# Side-chain changes in a minibinder against a DUF2935 protein

A histidine lay on one helix of the target, with a pair of valines to one side and an arginine and a glutamate to the other, where a binder could meet it by packing or by hydrogen bonding. The target was a DUF2935 domain-containing protein from Bacillota, and the starting design was a 71-residue minibinder. All structures and binding effects described here were predicted by computation, and none was measured in a laboratory.

Target sequence: MQFYYGEKMPLRILDEAEFWKQQEAEHTVVIKELVKNLESRYVEALNEWEKALTDTHQLVVRWIETKVRLPCKKNPELECRVNHLIRFCLHQSEQFIKLCRMIRDQSAAFQGNRTAQVVMNHIIRESEYFIGIAQTILYRC

Starting design: DIIELFMEILEVLDEQDKKKKVKFIKAFKEVIKEFTKIATNKGKSRTTVRRVRRLLHRALYLALIKLLKKE

In silico complex, binder last:
């Protein structure tokens, strides 16, 4: 891939993480609203995930603000901390997808609700997109 | 793709309940109108495309939730 922006990569990936972590947090609310009578164990898990994803989003925002306020200089320690955060974001999205698939496949409330199934599949594809971006930037695969 | 999701929802609603399809389209138009007014009144930036994508996603989800909550 010829368009890797090495010196601007940490800000670019932070921008992606900021967008997608907010989206994933919103998706936890959307999932609860798609169906009636979603099993309480899934509602509770989605509530916990909403908090975790929101906290992660806020952390990403704080790192973006830190990067903007510092002089435009390369800082290896800062880049290392950003990479650590992005690895966390990637693994968090992987686990979020596992939850989404479990709900889609095992929830009786999602059974027979074609609209909810369509929306859940879209939600999963969006988190997969972020994972792909993060993997590409972190591992240069 | 937000457009693909919109069309997939329309297909499901068209098969199940054409009244819900009309309500969904109406709800989506109202939310889009409001978000477009907000975006137009604020200055443009290089992040405008990302902001528009977020607004469209939120508009679609809000319209869908409004439709589902009426039941």
């Amino acid at each position: 891939m010829q368009f890797y922006y090495g010196e601007k990569m940490p800000l670019r990936i932070l921008d992606e993480a900021e967008f997608w972590k907010q989206q994933e947090a919103e998706h936890t609310v959307v999932i609860k609203e798609l169906v009636k009578n979603l099993e309480s164990r899934y509602v509770e898990a989605l509530n916990e995930w909403e908090k975790a994803l929101t906290d992660t989003h806020q952390l990403v925002v704080r790192w973006i603000e830190t990067k903007v306020r510092l002089p435009c200089k390369k800082n290896p320690e800062l880049e290392c901390r950003v990479n650590h955060l992005i690895r966390f974001c990637l693994h968090q999205s992987e686990q979020f997808i596992k939850l989404c698939r479990m709900i889609r496949d095992q929830s009786a409330a999602f059974q027979g609700n074609r609209t909810a199934q369509v929306v859940m599949n879209h939600i999963i594809r969006e988190s997969e997109y972020f994972i792909g971006i993060a993997q590409t930037i972190l591992y240069r695969c | 793709d937000i457009i693909e999701l919109f069309m997939e929802i329309l297909e499901v609603l068209d098969e199940q309940d054409k009244k819900k399809k009309v309500k969904f389209i109406k709800a989506f138009k109202e939310v889009i109108k409001e978000f477009t007014k907000i975006a137009t009144n604020k200055g443009k930036s290089r992040t405008t495309v990302r902001r528009v994508r977020r607004l469209l996603h939120r508009a679609l989800y809000l319209a869908l939730i409004k439709l589902l909550k009426k039941e």

Binder helix 1 ran along the target from R114 to R125, passing that histidine, H122. Binder helix 3 stretched from the target's acidic E16 and E26, across H27 and V30, to L34. Each trial introduced mutations into the best binder so far, called the template, and was compared with it.

## The length of helix 3

In the first trial, R53N+E71D left predicted binding about where it was. Binder R53 had only grazed the target's F19 and W20, and asparagine still grazed F19. At the C-terminus, aspartate kept the backbone hydrogen bond to target K36, which did not depend on side-chain length. The starting design remained the template.

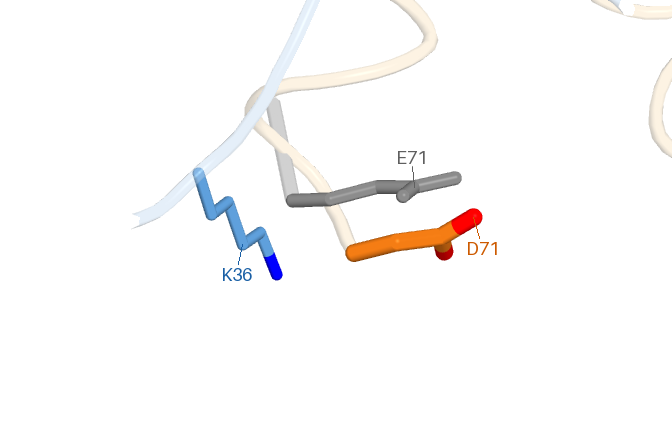
Binder mutation E71D beside target K36, with the old side chain in gray, the new one in orange and the target in blue. Only one of the repeated predictions is pictured each time, with dashes for its possible hydrogen bonds; the description keeps to bonds found in a majority of the models.

L5E+Q16M+R53Y lowered predicted binding relative to the template and gave no reliable pose. Binder L5 had packed against the target's V119 and H122, whereas Q16 and R53 were peripheral. Placing a charge on a hydrophobic contact was a plausible cause, although the three mutations could not be separated.

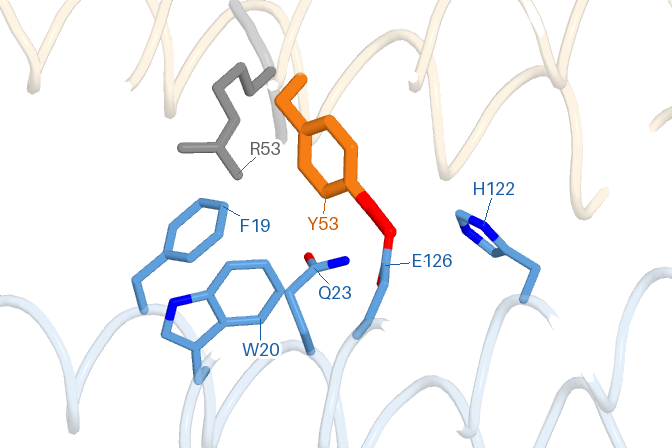
R53Y with the target's F19, W20, Q23, H122 and E126.

The interface modelled for H57E+E71Q was likely equal to the template's. Binder H57 had packed on and hydrogen-bonded to target E126. Glutamate instead bonded to the target's Q23 and H122, perhaps offsetting the cost of approaching E126 with a like charge. Binder Q71 lost the bond to target K36. Neither mutation was kept.

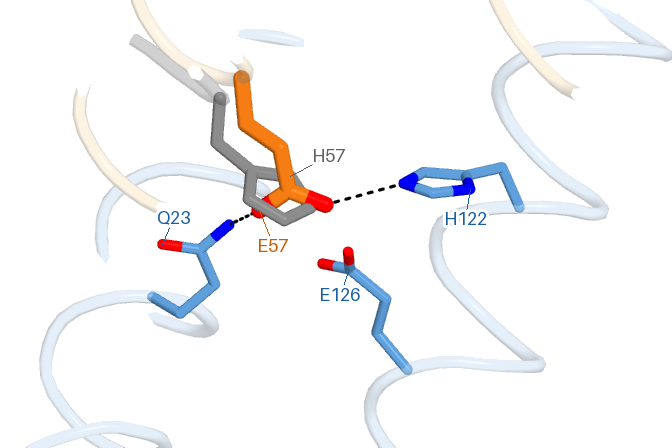
H57E among the target's Q23, H122 and E126.

## The edges near L34 and R125

With L64I+L68Q, predicted binding went up, and this design became the template. Both leucines had rested on target L34, with L64 also touching T115. Isoleucine packed on target V119 instead, while glutamine hydrogen-bonded to the target's L34 backbone and N113 and packed on T115. An amide may have suited this edge because it could satisfy polar groups that leucine could not. Binder E4, I9 and Y61 also gained contacts with target R125, V118 and H122, respectively, so the benefit could not be assigned to one residue.

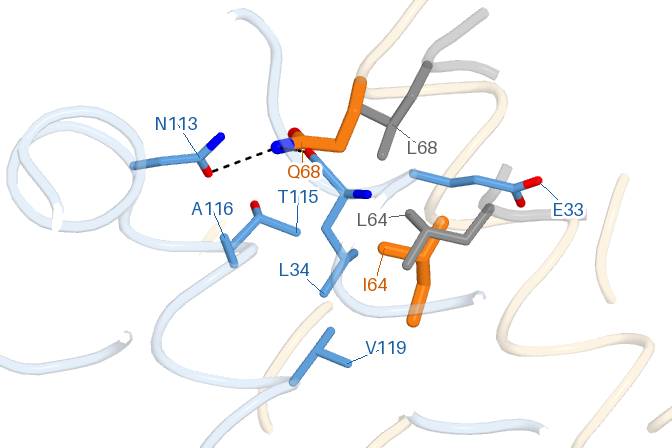
L64I+L68Q with the target's L34, N113, T115 and V119.

D1I+E4R+R46W bound less well than the template in the prediction. Isoleucine at binder position 1 replaced an acid near target E126 and packed on H122 and E126. Binder R4, however, exchanged a salt bridge to target R125 for packing against a like charge. W46 made no lasting contact, where arginine had paired with target E16 while lying near R12. Which change mattered most was unresolved.

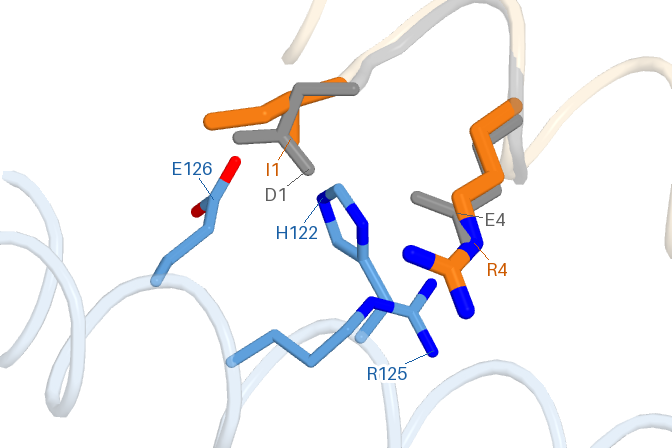
D1I+E4R near the target's H122, R125 and E126.

For R46Y+Q68A, the computed interface was likely worse than the template's. Tyrosine, like tryptophan, made no stable contact from binder position 46. Alanine was too short to keep the bonds of Q68 to target L34 and N113, and binder Y61 slipped off target V119. The result was consistent with a useful role for the glutamine, without isolating it.

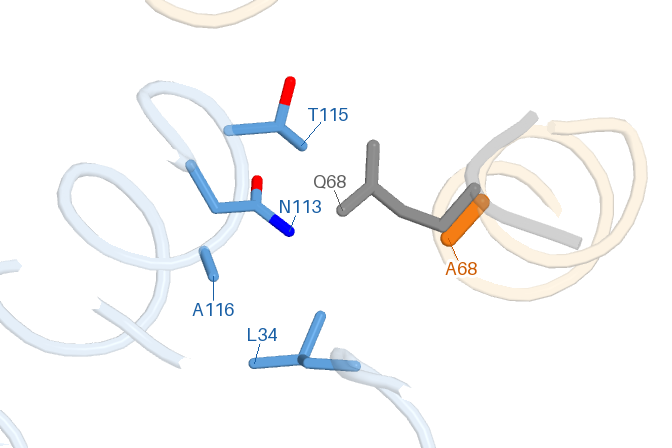
Q68A beside the target's L34, N113, T115 and A116.

## The centre, around H27 and H122

E8L+R54Q reduced predicted binding and shifted the pose. Binder E8 had packed on target V118 and formed a salt bridge with R125, and leucine did neither. Binder R54 had engaged the target's F19, Q22, Q23 and E26, of which glutamine held only E26. Binder I25 and K29 moved into contact as E4 and L5 lost theirs, suggesting that the original charges had helped to position the helices.

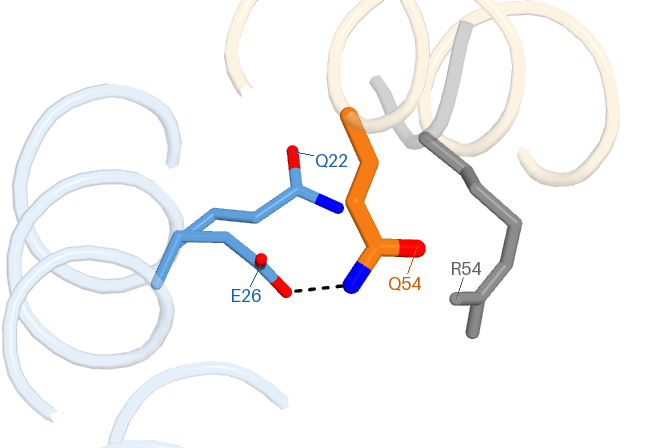
R54Q with the target's Q22 and E26, the old binder laid onto the new pose.

Predicted binding for H57S+Y61V fell far below that of the template, and no pose could be assigned with confidence. Binder H57 had bonded to the target's H122 and E126, while Y61 had bonded to H27 and packed on H27, V30, V119 and H122. Both residues thus served the middle of the site, and serine and valine were probably too small to reach across it.

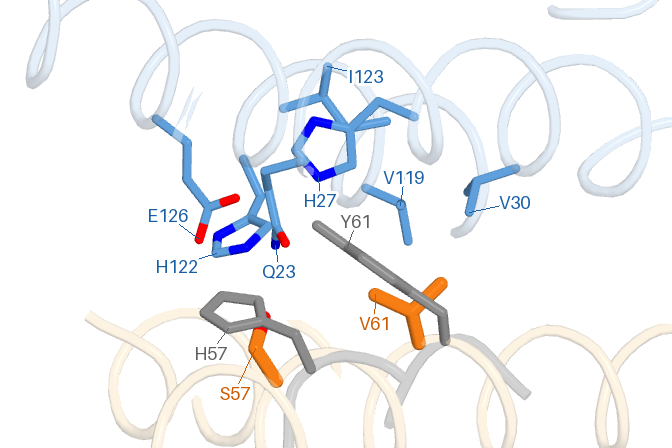
H57S+Y61V with the target's Q23, H27, V30, V119, H122 and E126.

The interface predicted for E4R+H57E+Y61F was likely better than the template's, and all three mutations were carried forward. Binder F61 kept the ring's packing but gave up the hydrogen bond to target H27. E57 now bonded to that histidine as well as to target Q23 and H122, despite the nearby E126. The carboxylate may therefore have taken over the hydroxyl's role. Binder R4 again lay against the like charge of target R125, and R50 lost a bond to the backbone of target D15. No single mutation could be credited.

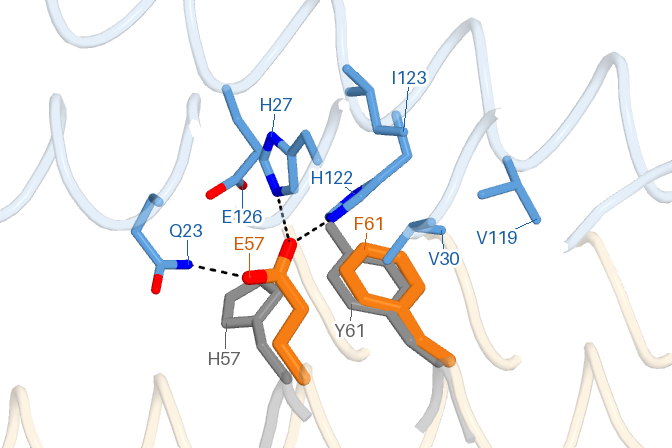
H57E+Y61F with the target's Q23, H27, V30, V119, H122 and E126.

## The chain ends and the hydrophobic contacts

I2F+E71D produced no clear change in predicted binding and was not retained. Before and after mutation, binder position 2 only brushed target H122, and position 71 only brushed K36. The salt bridge from binder R46 to target E16 disappeared without evident cost, which suggested that it was dispensable.

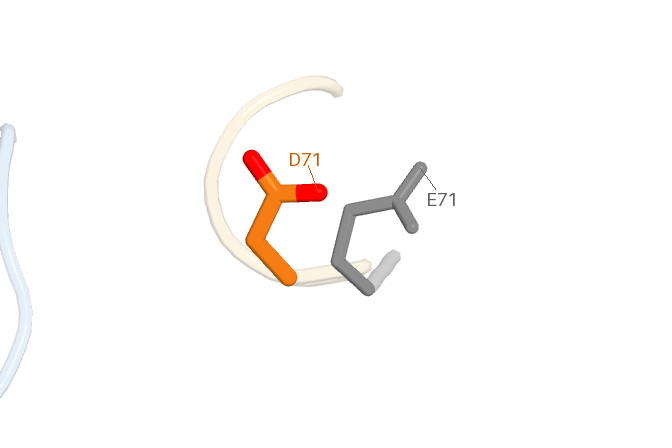
E71D, with no target residue close enough to be drawn.

L5M+R58E weakened predicted binding relative to the template. Methionine preserved the packing of binder L5 on target V119 and H122 but lost V118. At binder position 58, a salt bridge to target E26 became an encounter between two acids. That charge reversal seemed the likelier cause, although poorer packing may have contributed.

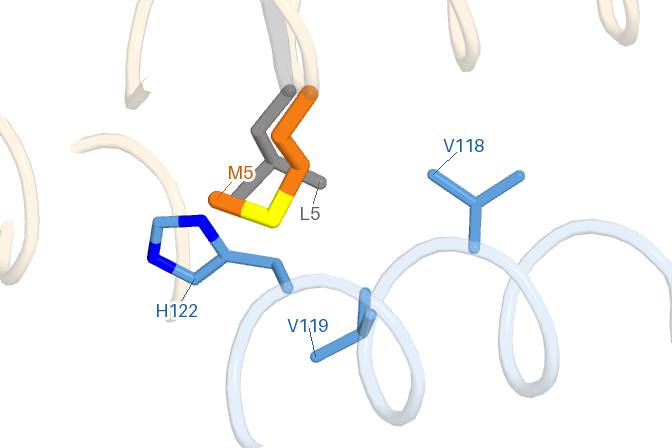
L5M against the target's V118, V119 and H122.

Q16E+F61Y+E71L gave a modelled interface about equal to that of the template, which was left unchanged. Binder positions 16 and 71 stayed marginal, near target R114 and K36. Tyrosine packed on the same residues as phenylalanine and added hydrogen bonds to target H27 and H122. The ring therefore appeared to matter more than its hydroxyl.

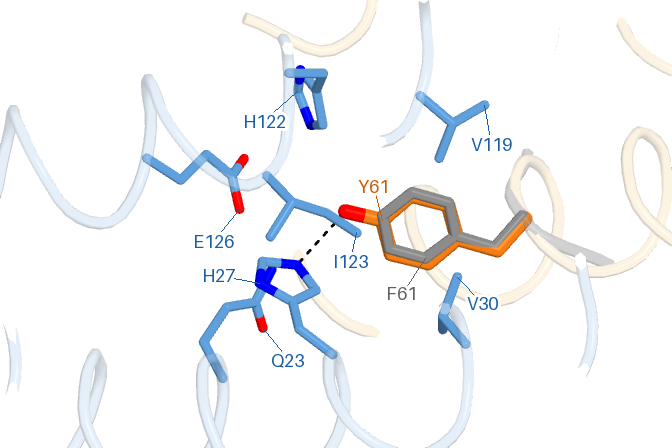
F61Y with the target's H27, V30, V119 and H122.

## The acidic patch at E16 and E26

With R46H+R54K, predicted binding held level, and the template stood. Binder H46 gave up the salt bridge to target E16 but also avoided the like charge of target R12. At binder position 54, arginine had bonded to the target's Q22, Q23 and F19 backbone. Lysine kept the Q22 bond, packed on Q22 and Q23, and formed a salt bridge with E26. Gains and losses may have cancelled.

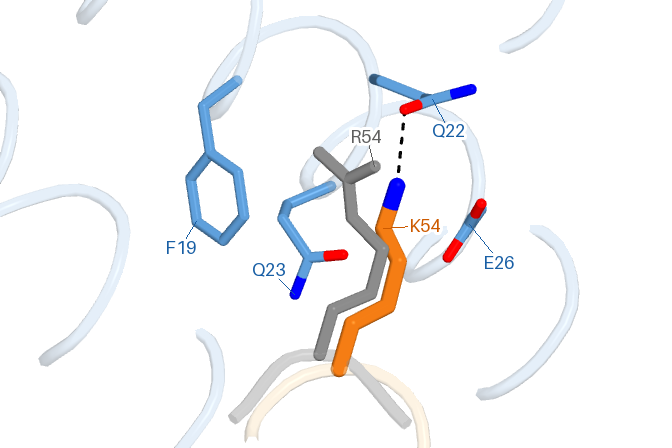
R54K with the target's F19, Q22, Q23 and E26.

D1N+R58H+E71L was predicted to bind less well than the template. The two terminal positions had made little contact to begin with, but binder H58, shorter than arginine and largely neutral, lost the salt bridge to target E26. Binder R46 also released target E16, while R50 regained the backbone of target D15. Together with R58E, this pointed to a preference for positive charge at position 58.

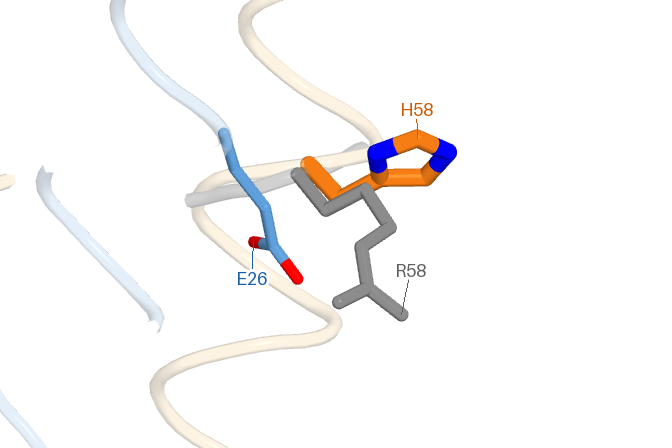
R58H opposite target E26.

The interface computed for D1S+R54K was far better than the template's, and both mutations were adopted. Binder S1, like the aspartate before it, scarcely reached target H122. K54 again kept the bond to target Q22 and paired with E26, while leaving F19 and Q23. Binder L5 and I9 lost packing on target V118 and T115, respectively. The salt bridge may have helped, but R54K had brought no net gain alongside R46H, and the contacts did not explain so large an improvement.

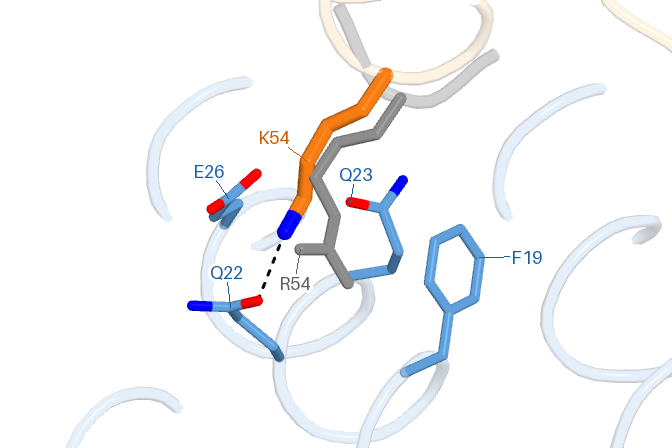
R54K and the surrounding target residues F19, Q22, Q23 and E26.

Q16E+V49L+R50Q brought predicted binding down and was discarded. The binder's new glutamate formed a salt bridge with target R114, and position 49 stayed out of contact. Binder Q50 still packed on target F19 but lost the salt bridge to the target's E16. Because binder L5, I9 and K54 all gained packing, the missing positive charge was the most plausible explanation.

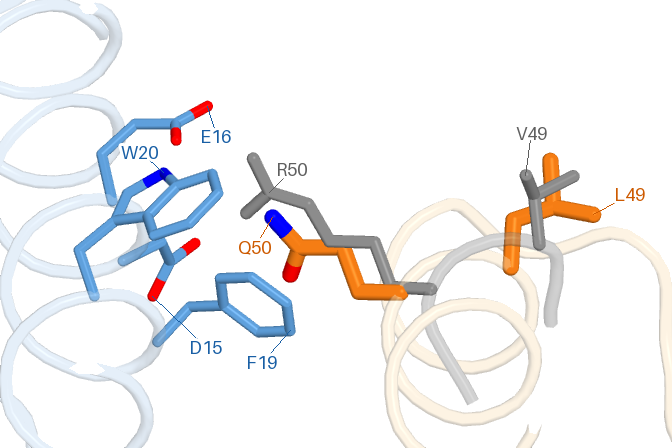
V49L+R50Q near the target's D15, E16, F19 and W20.

## The interface as a whole

The best design overall carried D1S+E4R+R54K+H57E+Y61F+L64I+L68Q. It had a confidently modelled interface and was predicted to bind far better than the starting design.

Final design: SIIRLFMEILEVLDEQDKKKKVKFIKAFKEVIKEFTKIATNKGKSRTTVRRVRKLLERALFLAIIKLQKKE

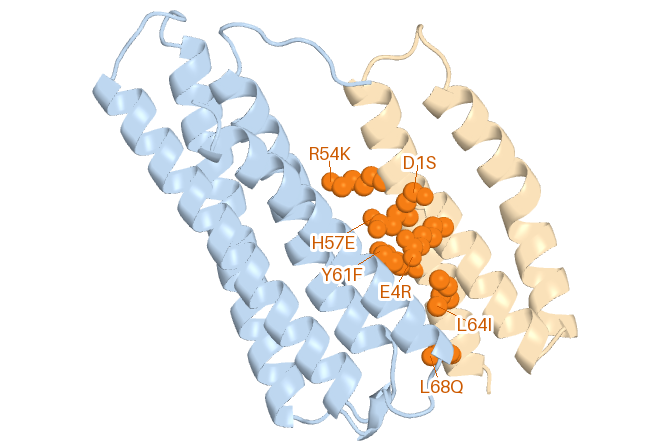
The final complex, with the target in pale blue, the binder in pale orange and the side chains that differ from the start as orange spheres.

Because mutations were always combined, the preferences of individual positions remained inferences. At the centre, the predictions favored an aromatic ring at binder position 61, spanning the target's H27, V30, V119 and H122. Beside it, position 57 suited a sizeable hydrogen-bonding residue such as glutamate. Towards the end of helix 3, they favored I64 on target V119 and Q68 bonding to target N113 and the L34 backbone. On helix 1, they supported leucine at position 5 against target V119 and H122, and glutamate at position 8 against R125.

The target's acidic patch was best matched by positive side chains, with binder R50 facing E16, and K54 and R58 facing E26. The predictions argued against removing or reversing these charges, shrinking positions 57 and 61 together, cutting position 68 back to alanine, placing a charge at position 5, or putting a large aromatic residue at position 46. Binder position 71, at the rim, appeared to tolerate varied side chains.